# Tuning a minibinder against an S4 domain protein

The target is an RNA-binding S4 domain-containing protein from Atribacterota.

Target sequence: MRLDKYLKVTKLIKRRTQAQIACKNNRVYLNSHIAKPSSMVKVGDEIKIVSPVMMLRVKVLQIPVNNQYSDDFFDVIEQKKLEAE

Starting binder: MEELIERIFRIVERAVERLMALIEKYKDDPSMAEALLRLLDRFEDILDRLMGRINRVAKKEKDPEIKKKLYDLAERIDDKETEALQLYVNIFQ

Folding the sequences together gives this model.
Amino acid sequence: MRLDKYLKVTKLIKRRTQAQIACKNNRVYLNSHIAKPSSMVKVGDEIKIVSPVMMLRVKVLQIPVNNQYSDDFFDVIEQKKLEAE
Amino acid sequence: MEELIERIFRIVERAVERLMALIEKYKDDPSMAEALLRLLDRFEDILDRLMGRINRVAKKEKDPEIKKKLYDLAERIDDKETEALQLYVNIFQ
Repeated sequence: MRLDKYLKVTKLIKRRTQAQIACKNNRVYLNSHIAKPSSMVKVGDEIKIVSPVMMLRVKVLQIPVNNQYSDDFFDVIEQKKLEAE
Repeated sequence: MEELIERIFRIVERAVERLMALIEKYKDDPSMAEALLRLLDRFEDILDRLMGRINRVAKKEKDPEIKKKLYDLAERIDDKETEALQLYVNIFQ
């Protein structure tokens, strides 16, 4: 599944436009590499999302089938606030 | 059913292509970026509702070939929307 679809379907990022912009601004990592919205997500991948105020890192548990939502798509590995030093 | 599926996709395709033409028309006008983003967000809302309805119909469909074509229609719609999103981001990012 495309990363931008995965982010939206799993509700990690609410809108596809926001997911694409986040990728363009180098705020999304797939397996420690800066990711494109077209990057393919598979089970076992790690996704890191960085905003000015927070970092969120998740492990992919399931790929959505037929755009269905579930609470079990990912596991939060790490979440921390990103404030000045 | 197959004729309806293709008709739905053509309607979506034409609507998204008109949106992409609008984005291209204003590609050199940064002041239009916010208005075009709001328009893209409205397209996302409309297409999400359409894809949701298609997925509900597909879930109830008993013919596995038609069921697959309905799910494929939702994916085709999503891919077409992605073209418009990509164009907007490439121009105004």

All structures and outcomes here are computed predictions, and none comes from an experiment.

## Along the binder's second and third helices

With D79P and Q93R, the binder's predicted hold on the target loosens. In the parent, meaning the best design so far, Asp79 has no lasting target contact, while the terminal Gln93 rests against target Lys24. The mutant cannot be placed reliably on the target. Proline inside helix 3 is a likely culprit because it breaks helical hydrogen bonding, but the two mutations are not separated.

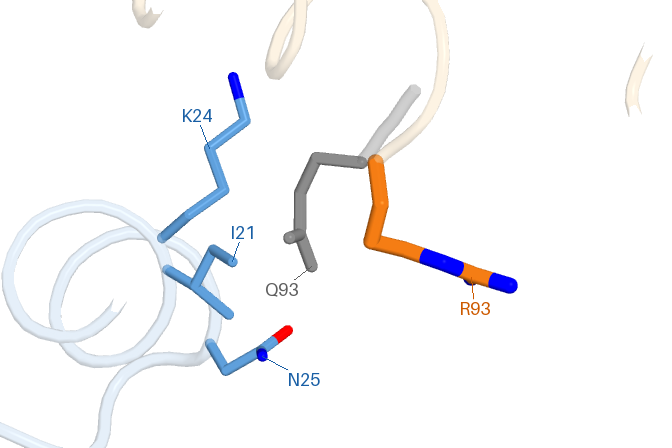
Q93R overlaid on the parent's pose near target Ile21, Lys24 and Asn25, with the old side chain gray, the new one orange and target residues blue. These views use one predicted model apiece and draw its polar contacts as dashes; the description keeps to bonds found in a majority of the models.

For D45S with D79E, the prediction is reduced binding. Binder Asp45, on helix 2, forms a salt bridge with target Arg15, and the mutant has no dependable binding pose. Losing that charge may matter, though the change at 79 could also contribute.

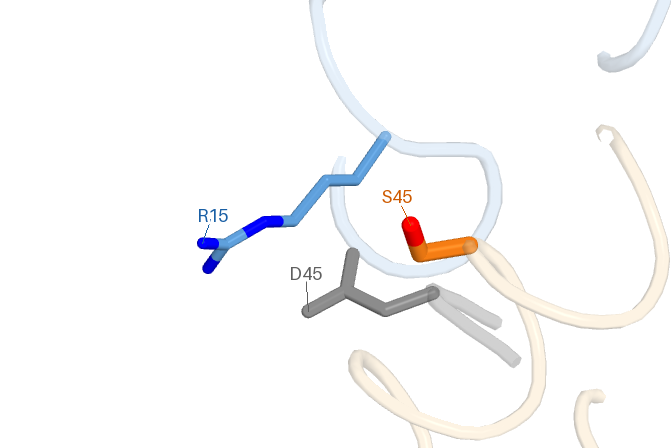
D45S beside target Arg15.

The predicted effect of K59R, judged against the parent, is neutral. Binder Lys59 makes no consistent contact, and arginine only grazes target Asn66, so this charge-preserving swap seems too peripheral to matter. Lysine stays.

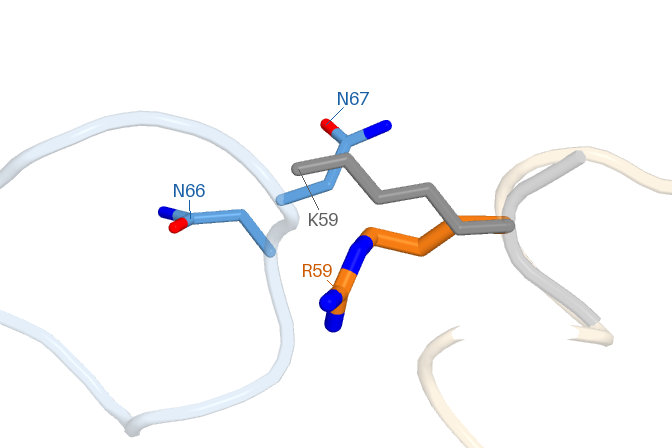
K59R near target Asn66 and Asn67, with the parent overlaid on the mutant's pose.

With D41T, the modelled grip weakens. Binder Asp41 lies against target Arg15 and hydrogen-bonds to target Thr17, whereas the mutant's placement is uncertain. Threonine branches close to the backbone and may have the wrong shape for those contacts.

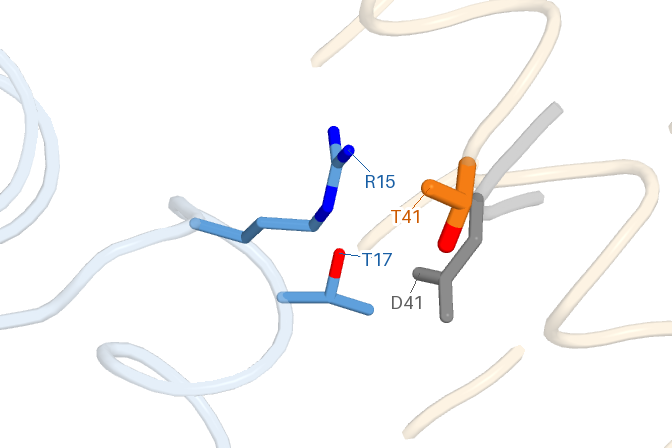
D41T beside target Arg15 and Thr17.

## Around target Arg16 and Thr17

Next is Q86F, which is predicted to reduce binding. Binder Gln86, on helix 3, only brushes target Arg2 and Gln20, yet with phenylalanine no convincing pose emerges. A large ring may fit poorly beside these polar side chains.

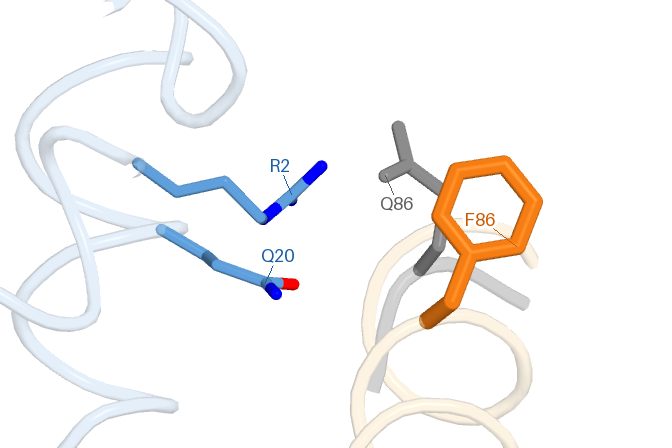
Q86F near target Arg2 and Gln20.

The computed effect of T82D is neutral. Binder Thr82 hydrogen-bonds to target Arg16. Aspartate instead forms salt bridges with target Arg2 and Arg16 and a hydrogen bond to Gln20, and binder Glu81 also pairs with Arg16. However, the new carboxylate sits near target Asp4, and repulsion may cancel the gains. The parent keeps threonine.

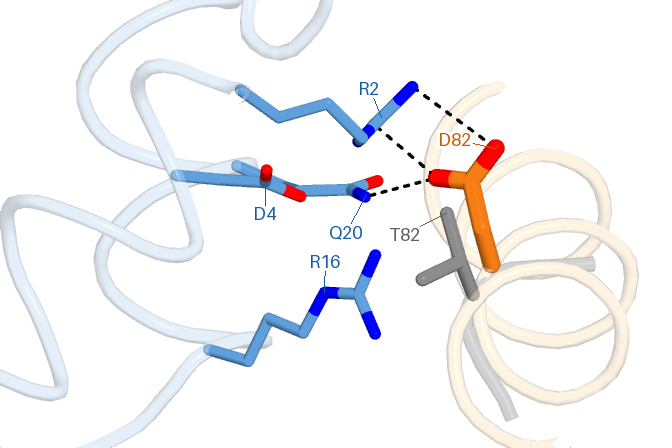
T82D among target Arg2, Asp4, Arg16 and Gln20.

With D41N and D79L, the predicted hold is about the same, and neither is kept. Binder Asn41 still lies against target Arg15, trading the hydrogen bond to Thr17 for a backbone hydrogen bond with Arg15. Binder Leu40 meets target Thr17, and position 79 stays out of contact. Since asparagine is tolerated here and threonine is not, shape may count for more than charge at 41.

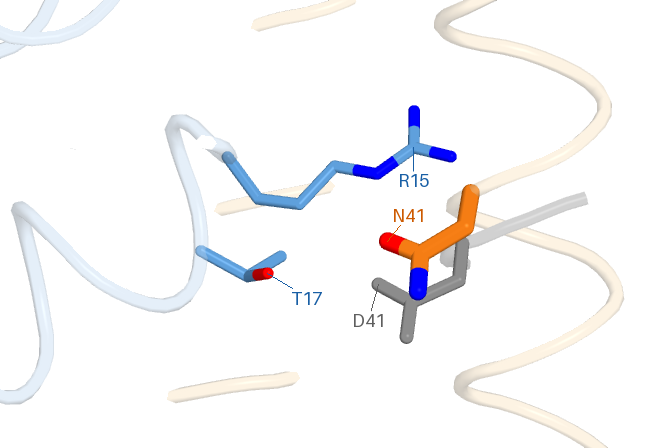
D41N beside target Arg15 and Thr17.

For L85A, the prediction is enhanced binding, and this mutant becomes the parent. Alanine touches target Arg16 and Thr17 just as leucine does, but its neighbours shift. Binder Leu40 replaces Leu37 against Thr17, and binder Asp41 exchanges packing for a salt bridge with target Arg15. Binder Glu44 gains a hydrogen bond to the Thr17 backbone while giving up its salt bridge with target Lys8. The smaller side chain plausibly lets the helices seat better.

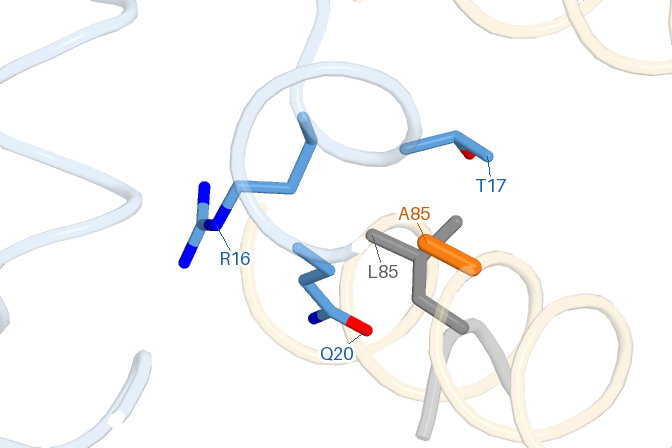
L85A facing target Arg16, Thr17 and Gln20.

## The binder's C-terminal stretch and acidic face

The predicted effect of Q93M is a reduction in binding. In this parent, Gln93 leans on target Ile21, and methionine does the same. A greasier partner for isoleucine sounds attractive, and the contacts do not explain the loss.

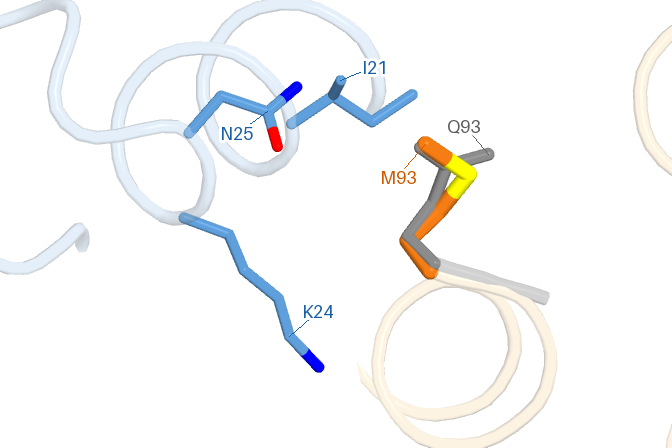
Q93M near target Ile21, Lys24 and Asn25.

With D48S, the modelled hold loosens. Binder Asp48 forms salt bridges with target Lys8 and Arg15, while serine manages only a hydrogen bond to Lys8. Binder Asp41 also loses its bridge to Arg15, and binder Glu44 its hydrogen bonds to target Thr17. The charge at 48 appears to keep helix 2 aligned on this basic patch.

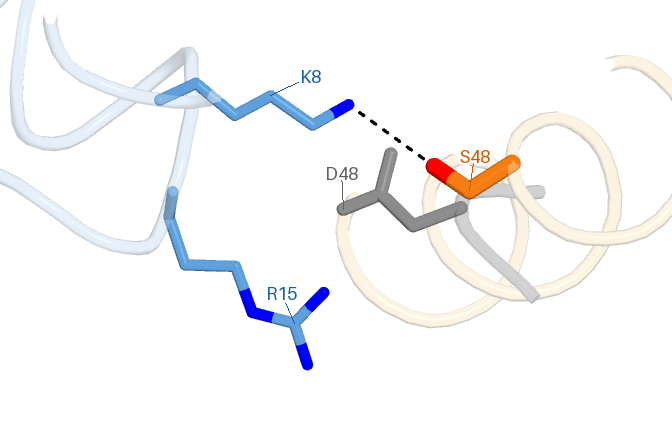
D48S beside target Lys8 and Arg15.

Q86T comes next, with a predicted gain in binding, and it is carried forward. The parent's Gln86 has a backbone hydrogen bond with target Gln20. Threonine also hydrogen-bonds to Gln20, and binder Glu44 now nestles against target Arg16. A short polar side chain may supply the bond with less bulk and less flexibility to give up.

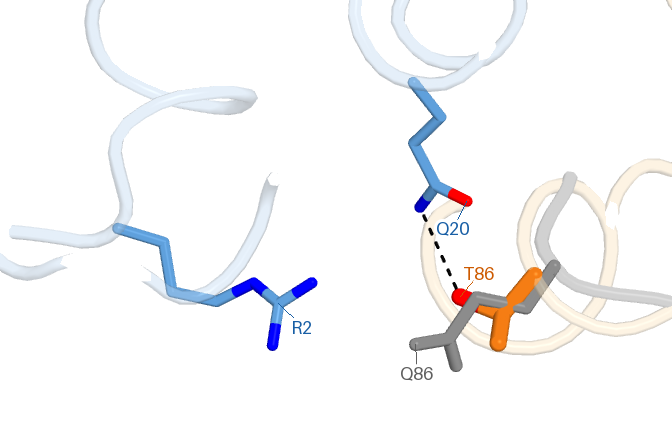
Q86T near target Arg2 and Gln20.

The effect of N90D with Q93M is a large drop in predicted binding. Binder Asn90 skims target Lys24, but aspartate makes no stable contact despite its complementary charge. Binder Gln93 now touches target Ile21 and Lys24, and methionine keeps only Ile21. Losing touch with Lys24 may contribute, though Q93M is already unfavorable alone in an earlier parent.

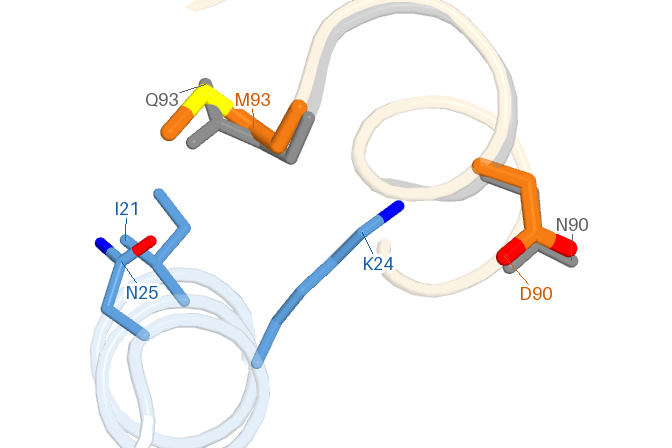
N90D and Q93M near target Ile21, Lys24 and Asn25.

## Facing the target's arginines

With E65K and T82L, the predicted hold tightens, and both join the parent. Binder position 65 makes no persistent contact with either side chain. At 82, leucine gives up threonine's hydrogen bond to target Arg16 and lies against both Arg2 and Arg16. Arginine's hydrocarbon stem and flat head offer surface for a nonpolar partner, so Leu82 is the likelier contributor, although no mutant isolates it.

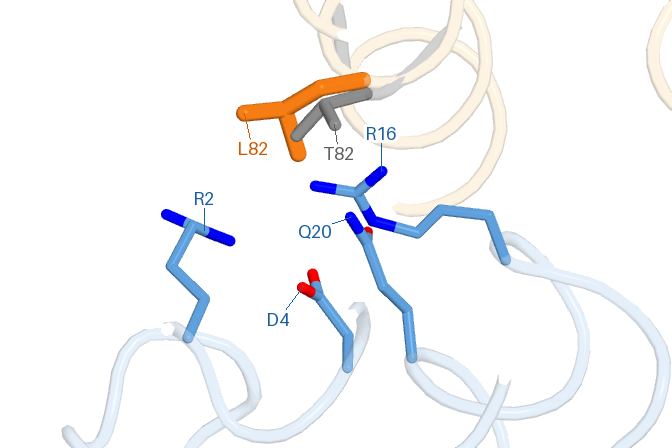
T82L among target Arg2, Asp4, Arg16 and Gln20.

For D45E with E81F, the prediction is much weaker binding. In the parent, Asp45 forms a salt bridge with target Arg15, and Glu81 does so with target Lys8 and Arg16. These vanish, leaving binder Glu45 just skirting Arg15 and Phe81 hardly reaching target Thr17. Binder Asp41 loses its bridge too, and a new one from binder Glu44 to Lys8 evidently cannot compensate. The disrupted charge network is the probable cause.

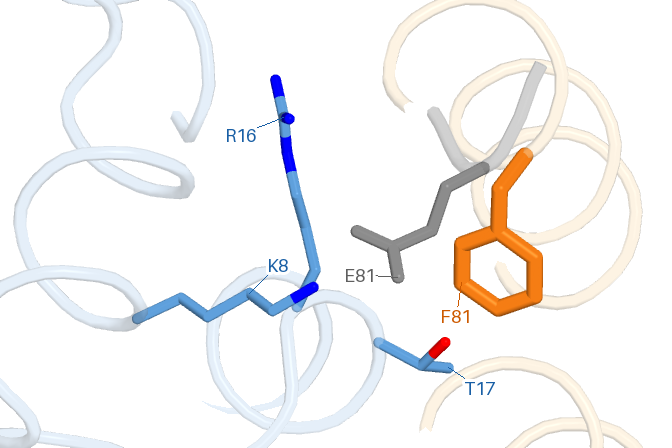
E81F near target Lys8, Arg16 and Thr17.

Judged against the parent, the computed effect of D45Y with Y71T is neutral, and neither is adopted. Binder Tyr45 lacks the salt bridge but still lies against target Arg15, as aromatic rings often do with arginine. At binder position 71, tyrosine's packing against target Asn66 dwindles to a light touch. Sustained contact with Arg15 may matter more than charge at 45, which would fit the serine and glutamate mutants as well.

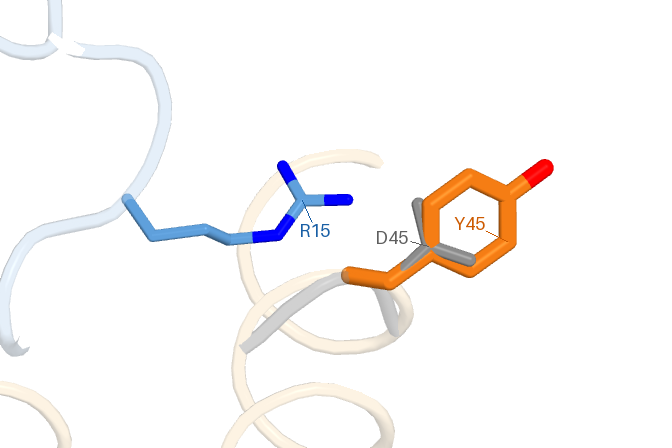
D45Y beside target Arg15.

## Opposite target Thr17 and Gln20

With A85H, the predicted grip slackens. Histidine still touches target Arg16 and Thr17, but binder Glu44 loses its packing against Arg16 and its hydrogen bonds to Thr17, pairing with target Lys8 instead. This resembles the arrangement with leucine at 85, suggesting that bulk here keeps Glu44 from its preferred seat.

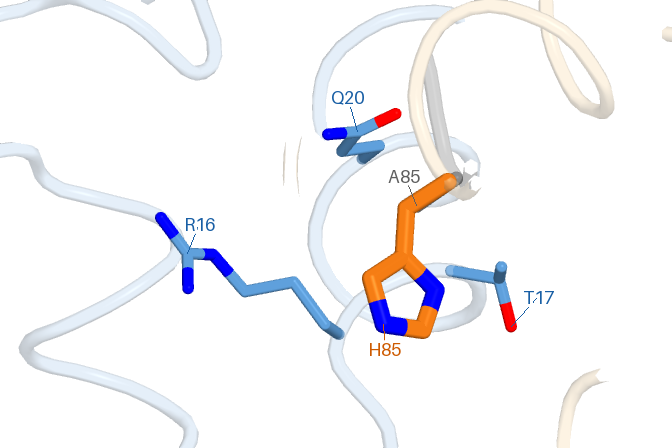
A85H facing target Arg16, Thr17 and Gln20.

For T86Y, the prediction is a sharp fall in binding. Binder Thr86 hydrogen-bonds to target Gln20, whereas tyrosine makes only glancing contact with it. Together with the phenylalanine mutant, this suggests that aromatic rings suit the site poorly, even with a hydroxyl attached.

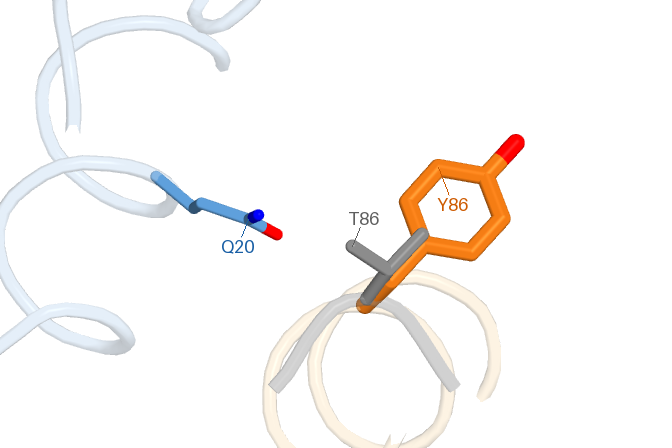
T86Y beside target Gln20.

## The interface as a whole

The best design is the mutant carrying E65K, T82L, L85A and Q86T. It is predicted to bind far better than the starting binder, and its interface is modelled with confidence.

Its sequence: MEELIERIFRIVERAVERLMALIEKYKDDPSMAEALLRLLDRFEDILDRLMGRINRVAKKEKDPKIKKKLYDLAERIDDKELEAATLYVNIFQ

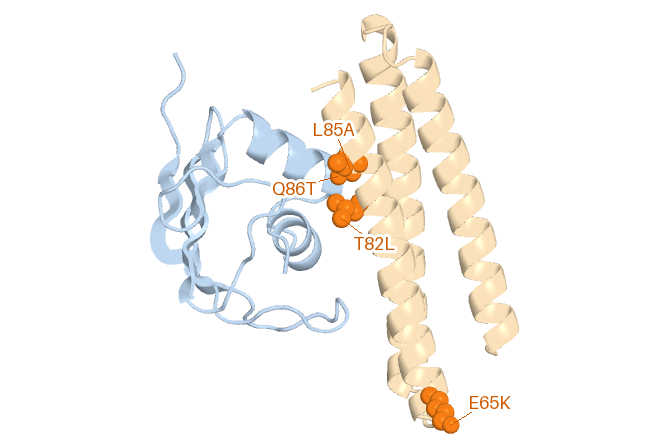
The final complex, with the target pale blue, the binder pale orange and side chains that differ from the start as orange spheres.

The predictions favor an acidic binder face against target Lys5, Lys8, Arg15 and Arg16. Binder Asp41, Asp45 and Asp48 on helix 2, with Asp78 and Glu81 on helix 3, supply the salt bridges, while Glu44 hydrogen-bonds to the backbone of target Arg16 and Thr17. The case for charge is clearest at 48. In double mutants, position 41 tolerates asparagine and 45 tolerates tyrosine, each staying in contact with target Arg15.

On helix 3, they favor a close fit: tiny alanine at 85 against target Arg16 and Thr17, short polar threonine at 86 for target Gln20, and probably nonpolar leucine at 82 across target Arg2 and Arg16. Glutamine is preferred to methionine at 93, beside target Ile21.

They disfavor bulk at binder position 85, aromatic rings at 86, threonine at 41 and serine at 48. Proline within helix 3 and phenylalanine at 81 also look risky, though each appears only alongside another mutation. Even on this basic surface, an extra acid brings no predicted gain when it lands near target Asp4.